# Nanobody changes against the sulfur carrier protein ThiS

The target is bacterial ThiS: MRRGRRRVGAVIKIVVNGKDTEIEGFQSVFGLLDCLNINPLQVAVAINGEVLPRDSWAQTEIRAGDTLEIVRAVGGG

The starting nanobody (VHH) is: QVKLQQSGGGLVQPGGSLRLSCAASESDSIGGRMGWYRQAPGNQRELVATISFLGRTKYADSVKGRFTISRDNAKNTVYLQMNNLEPGDTAVYYCNLPGNFIGDDPEEYWGQGTQVTVSS

Structure prediction before any mutation:
């Protein structure tokens, strides 16, 4: 498996809340939320049907073809 | 409803400095990116600077190196430090909070405006 450092032309396609979405590659979950202008303290995230604990978001890379569910979380406030 | 309360501004000589603040009234409803816009008389409102929740900044070319945007996420407050002010910076400055993206985004929010006047 090739581990790419290149980002030139690296737009990836994902699905967010049922909508086709294009983002730059090499985004963590935190990076994705930041690209979407989402306050990370206000949401919960699942990738491909699996809810991710908040402390894993910085280390989890978004990949082409991922399906994400981002919903408002009430646990923090 | 989110309300954006601005403070700072005023009259200053060229080369002077001012710091603007904008605090959101609701801690649980703000979006991730906040920003500052300005509008001089007779002109359209223009972007000055934005800052993401993670601190990624973007500046208009006309203010790079002179203005610094920052934020305090615990206080839901964004700041604009304006140094080396020029007469061309004279405008009403507005803070901006885009709606939170959760599939049914609310409308964006604007502060009431703060006059900045740079005059010798």

The site on ThiS takes in helical residues F30, G31, D34, L36 and P40 to Q42, loop residues N17 and N37 to N39, and strand residues V43, I70 and R72. Numbering runs sequentially along each chain, without an antibody scheme. All structures and outcomes here are computed, and none is confirmed by experiment. Each candidate is compared with the template, the best design up to that point.

1. What happens with R to W at position 33 in CDR1 and S to G at position 52 in CDR2? Predicted binding is weaker, and the template stays. R33 hydrogen-bonds to target N37 and S52 to target D34, whereas the candidate has no reliable pose. Losing either polar side chain could be responsible.

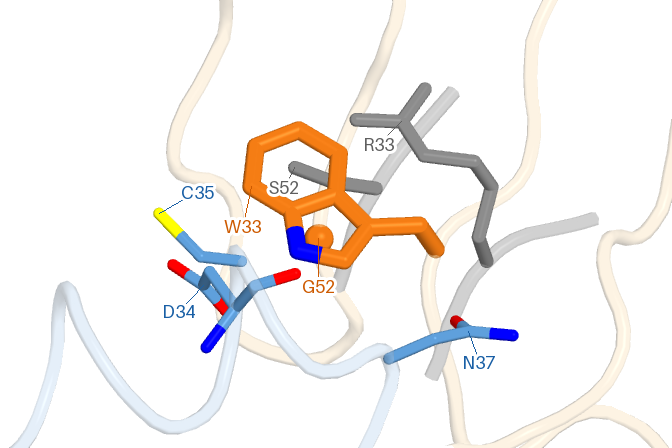
R to W at 33 and S to G at 52 near target D34 and N37, with old side chains gray, new ones orange and target residues blue. In every panel, a dashed line is a polar contact in that particular model; the text follows the consensus of the predictions, so the two can differ.

2. How about I to S at position 30 in CDR1 with R to Y at position 56 in CDR2? The pair is predicted to be harmful and is dropped. I30 only grazes target N39, but R56 forms a salt bridge with target D34 that neutral tyrosine cannot reproduce. That is a plausible cause, though the candidate's placement is uncertain and neither change is isolated.

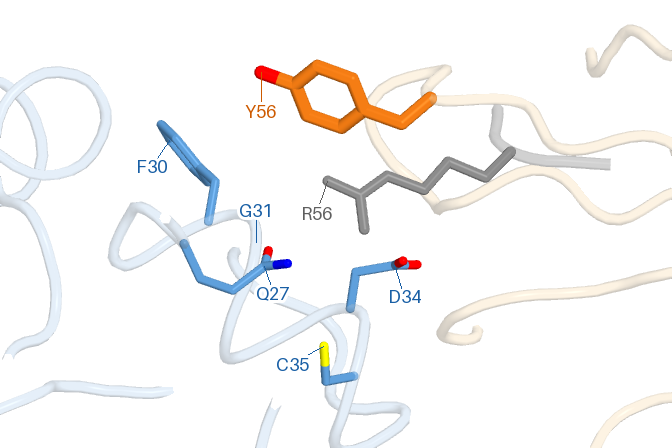
R to Y at 56 near target F30, G31 and D34.

3. What comes of S to N at position 27 in CDR1 and L to I at position 54? Predicted affinity decreases, so neither is kept. S27 brushes target Q42, while L54 lies against target F30 and D34 and bonds to D34 through its backbone. No dependable pose emerges, perhaps because isoleucine branches closer to that backbone.

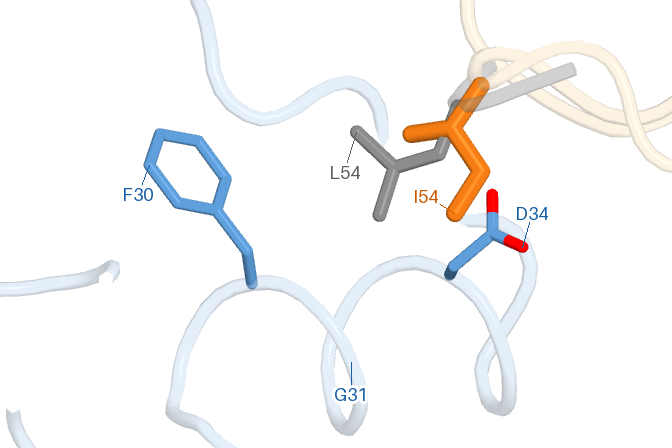
L to I at 54 beside target F30, G31 and D34.

4. What does F to W at position 53 in CDR2 do? It is predicted to be helpful, and this candidate becomes the template. Both residues make a backbone hydrogen bond to target D34 and rest against target N39, P40 and L41. With the partners unchanged, the larger ring probably covers this partly nonpolar patch more fully.

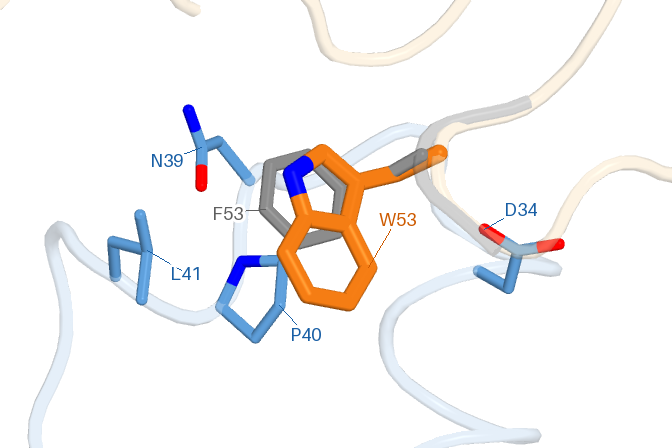
F to W at 53 with target D34, N39, P40 and L41.

5. And D to E at position 104 in CDR3? The change is predicted to be harmless, without improving on the template, which stays. Neither acid keeps a lasting contact with ThiS. Binder S29 and I30 gain backbone hydrogen bonds to target Q42, to no evident benefit.

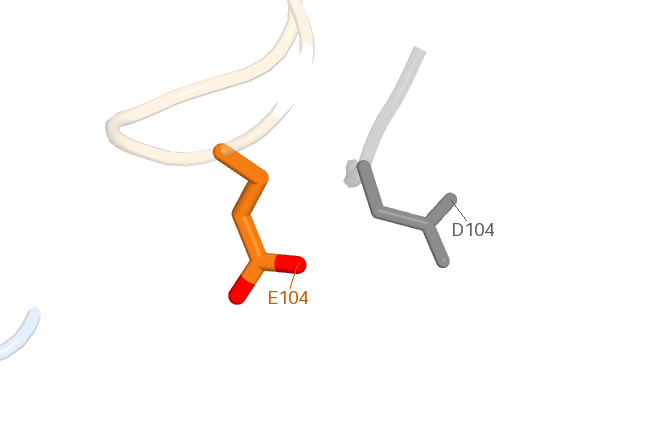
D to E at 104, with the old binder laid onto the new pose and no target residue close enough to draw.

6. How does L to E at position 54 fare? Predicted binding is much weaker, and leucine is retained. L54 sits against target D34 and bonds to it through the backbone, while the candidate finds no convincing pose. Leucine's nonpolar shape likely matters, and a second acid beside D34 may add repulsion.

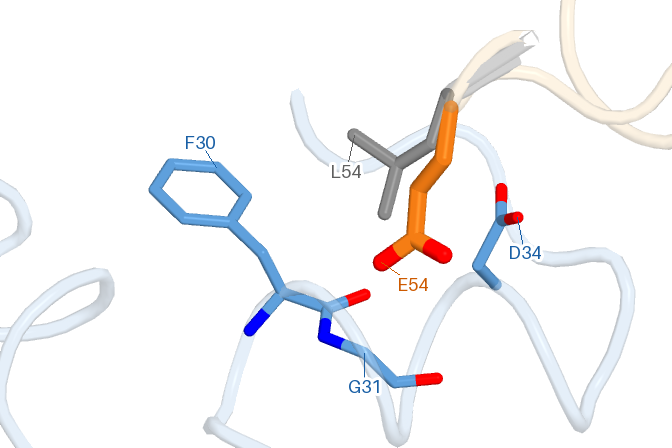
L to E at 54 near target F30, G31 and D34, with the candidate laid onto the earlier pose.

7. What if F to P at position 101 in CDR3 accompanies D to E at position 104? Predicted affinity increases, and both enter the template. F101 has no stable contact by this stage, whereas P101 meets target I38. Binder S27 also gains a hydrogen bond to target Q42, and binder N100 reaches target R72. E104 remains out of contact and made no difference alone, so proline is the likelier contributor, possibly by stiffening the loop.

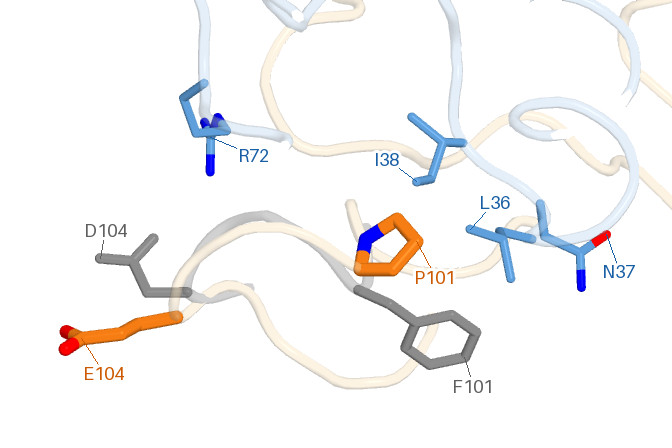
F to P at 101 and D to E at 104 with target L36, N37, I38 and R72.

8. What is the effect of R to H at position 33 with S to K at position 52? The pair is predicted to be very harmful and is discarded. H33 still touches target N37 and K52 touches target D34, but both original hydrogen bonds vanish. Lysine forms no salt bridge in exchange, suggesting that geometry counts for more here than opposite charge.

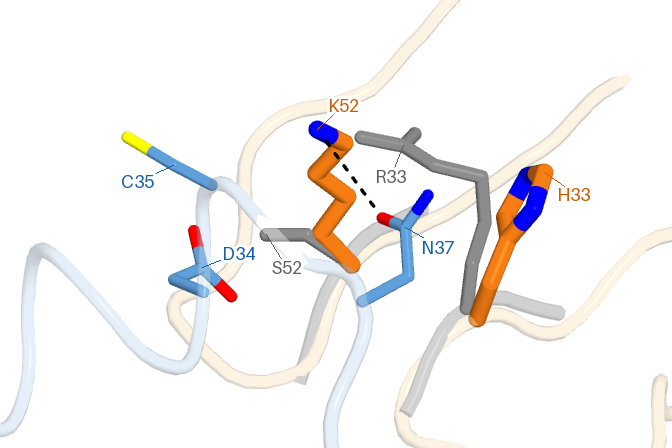
S to K at 52 and R to H at 33 near target D34 and N37.

9. What about L to T at position 54? Predicted affinity decreases sharply, leaving the template as it is. Leucine's fit against target D34 gives way to an unresolved pose. Threonine is uncharged, so repulsion cannot be the whole explanation at this position, and leucine's size and shape seem important.

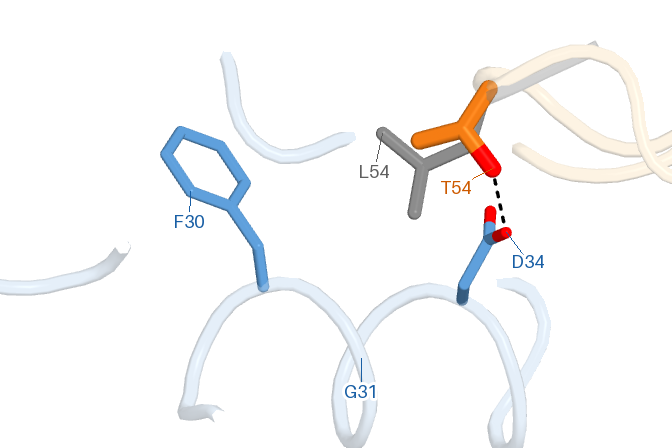
L to T at 54 beside target F30, G31 and D34.

10. What follows from I to V at position 102 and D to P at position 105, both in CDR3? Predicted binding is about the same, and the template stands. Valine keeps isoleucine's contacts with target I38, I70 and V71 but loses target R72, and proline gives up the D105 salt bridge to R72. New hydrogen bonds from binder I30 and N100 to target N39 may compensate.

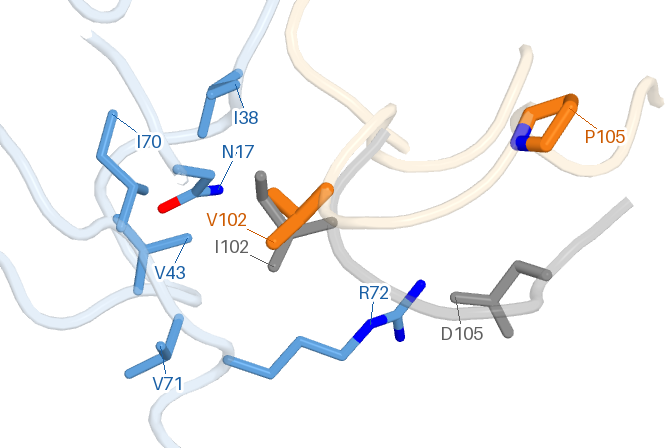
I to V at 102 and D to P at 105 with target I38, I70, V71 and R72.

11. How does I to Y at position 102 turn out? Predicted binding is weaker, so isoleucine stays. Tyrosine keeps target I38 but trades target I70, V71 and R72 for V16 and L36, losing a backbone hydrogen bond to R72. The ring appears too bulky for the spot isoleucine occupies.

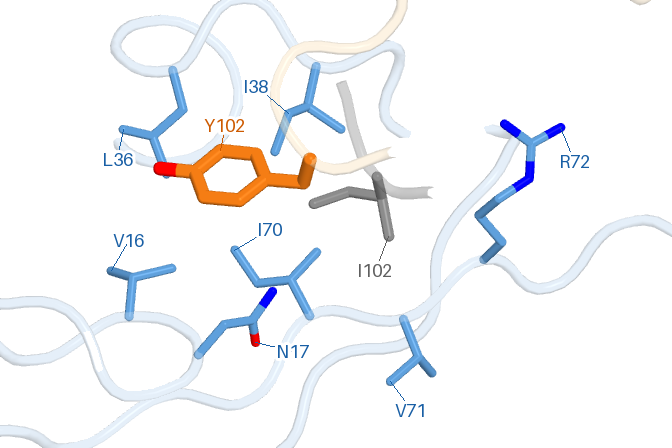
I to Y at 102 among target V16, L36, I38, I70, V71 and R72.

12. And D to Y at position 105? It is predicted to be harmless but brings no gain and is not adopted. A hydrogen bond to target R72 replaces the salt bridge, and binder N100 and I102 each lose an interaction with R72. The charge pair looks dispensable.

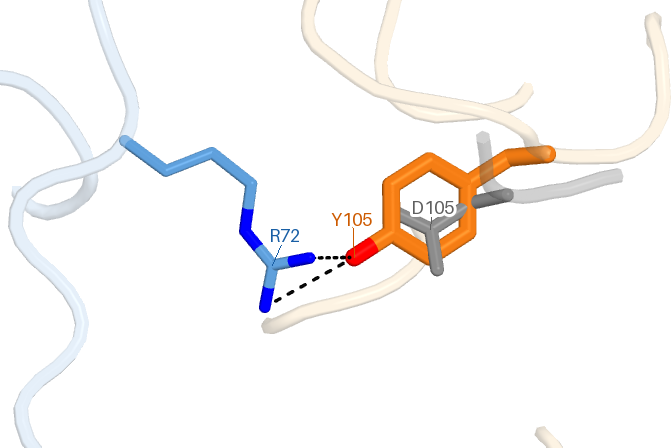
D to Y at 105 beside target R72.

13. What do S to A at position 29 in CDR1 and S to N at position 52 bring? Predicted affinity decreases greatly, and both are rejected. S29 only skims target R72, while S52 hydrogen-bonds to target D34. The candidate cannot be placed reliably. Serine's short hydroxyl group may suit position 52 best, although it is never replaced alone.

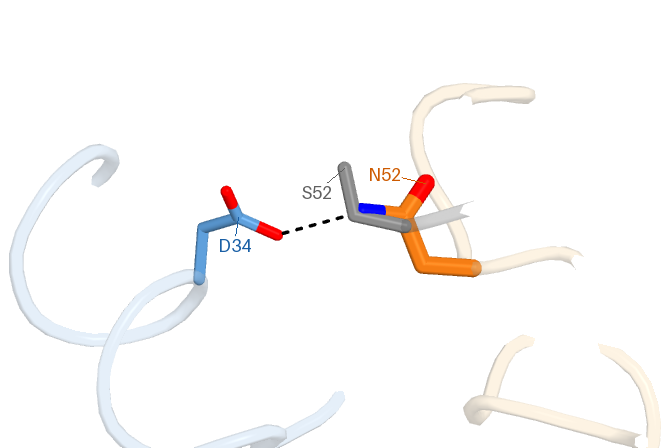
S to N at 52 beside target D34.

14. What happens with W to F at position 53 and I to L at position 102? Predicted binding is far weaker, and the template holds. Both positions keep their neighbors, but L102 lacks the backbone hydrogen bond to target R72, and binder R33 no longer leans on target N37. Undoing candidate 4 probably contributes, though these modest contact differences do not explain so large a drop.

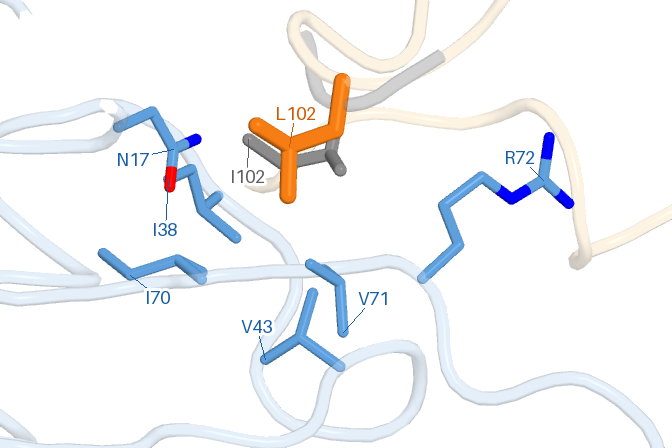
I to L at 102 among target I38, I70, V71 and R72.

15. How do G to A at position 32 in CDR1 and P to E at position 98 in CDR3 fare? Together they are predicted to be helpful, giving a new template. A32 still bonds to target N37 through its backbone and adds contact with target N39. E98 makes a backbone hydrogen bond to N37 where proline, which lacks a backbone NH, had no lasting contact. Binder I30 settles against target I38 and V43 and pairs backbones with N39, while P101 leaves I38. The credit cannot be divided between the changes.

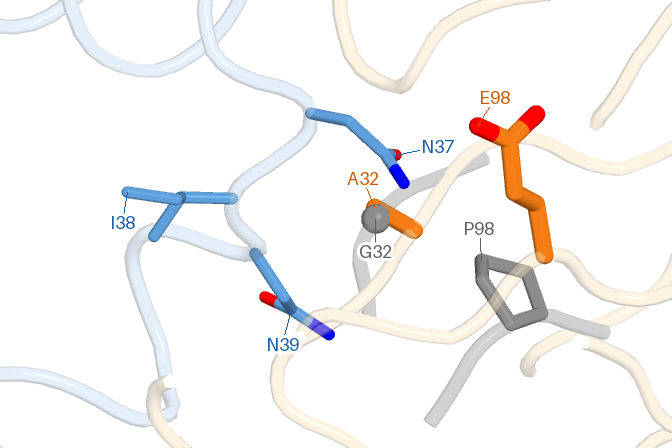
G to A at 32 and P to E at 98 with target N37, I38 and N39.

16. What about S to T at position 27 with R to T at position 33? Predicted affinity decreases steeply, and neither is carried forward. Position 27 loses only a faint touch on target Q42. T33 stays against target N37 but lacks the backbone hydrogen bond R33 makes there. Binder I30 also leaves target I38, hinting at a wider disturbance of CDR1.

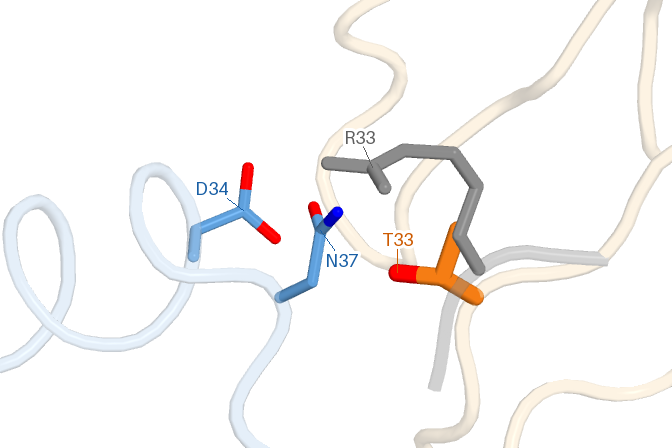
R to T at 33 near target D34 and N37.

17. What does A to L at position 32 do? It is predicted to be very harmful, so alanine remains. Leucine touches target N37 but loses the hydrogen bond to it and the contact with target N39. The pose shifts, and binder I30 loses target I38 and its backbone pairing with N39. There seems to be room here only for a small side chain.

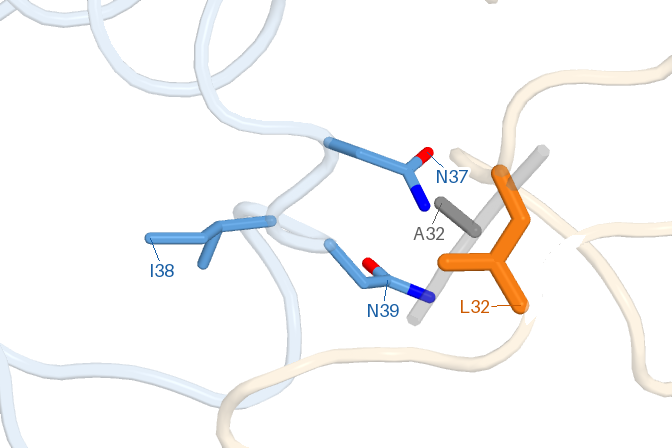
A to L at 32 with target N37, I38 and N39.

18. What comes of S to N at position 29 and I to Y at position 30? Predicted binding is much weaker, and the template is kept. Position 29 is marginal either way. I30 nestles among target I38, Q42, V43 and R72 and pairs backbones with N39, whereas Y30 merely grazes N39 and Q42. A poorly fitting ring is the likelier cause, though it is not tested alone.

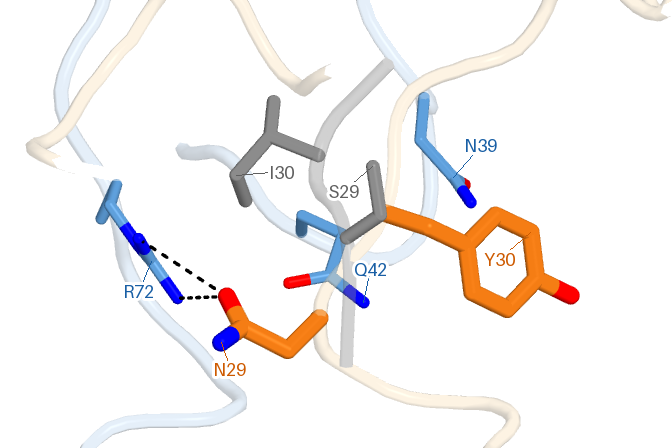
I to Y at 30 and S to N at 29 near target N39, Q42 and R72, with the old binder laid onto the new pose.

19. How about D to W at position 28 in CDR1 with L to R at position 54? The pair is predicted to be strongly harmful and is set aside. In the template, D28 makes a backbone hydrogen bond to target R72 and L54 one to target D34, but the candidate has no trustworthy pose. Arginine's opposite charge to D34 does not rescue it, consistent with a need for leucine's shape, although W28 may share the blame.

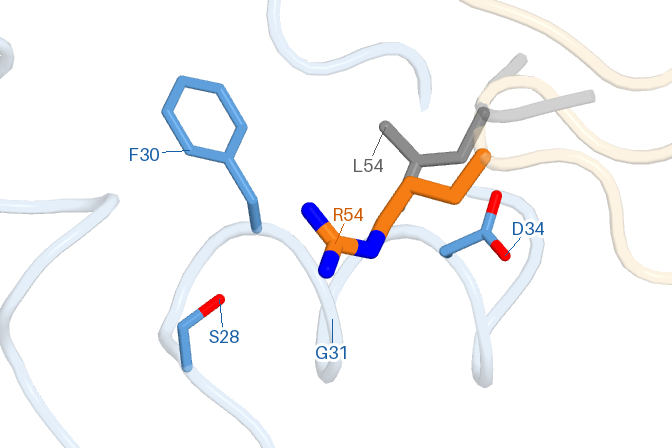
L to R at 54 near target F30, G31 and D34.

The best design overall is candidate 15, carrying A32, W53, E98, P101 and E104. Its modelled interface is confident, and its predicted binding is far stronger than at the start.

Its sequence is: QVKLQQSGGGLVQPGGSLRLSCAASESDSIGARMGWYRQAPGNQRELVATISWLGRTKYADSVKGRFTISRDNAKNTVYLQMNNLEPGDTAVYYCNLEGNPIGEDPEEYWGQGTQVTVSS

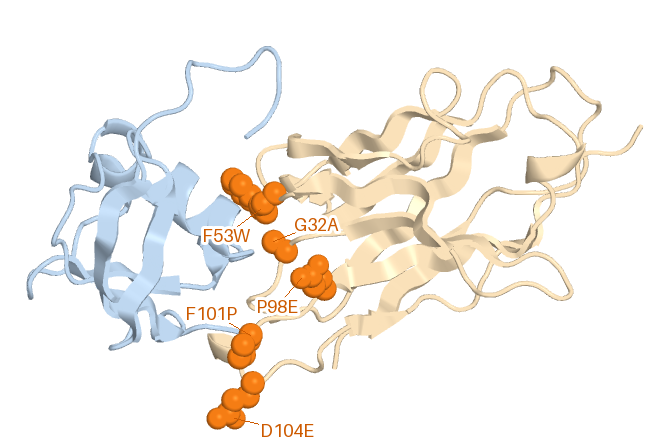
The whole final complex, with the target pale blue, the binder pale orange and side chains that differ from the start as orange spheres.

So what does ThiS want from a binder? Around target D34, the predictions favor a small hydroxyl at binder position 52, leucine at 54 and arginine's positive charge at 56, with tryptophan at 53 covering target N39 to L41. Along target L36 to N39, they favor hydrogen bonds from binder positions 30, 32, 33 and 98 to 100, mostly through the backbone, with small alanine at 32 and arginine retained at 33. Target I38 is best flanked by compact aliphatic side chains, isoleucine at both 30 and 102. Positions 104 and 105 appear tolerant. The predictions argue against bulk at 32, aromatic rings at 30 or 102, and replacing S52, L54 or R33, although the evidence for 30, 33, 52 and 56 comes only from paired changes.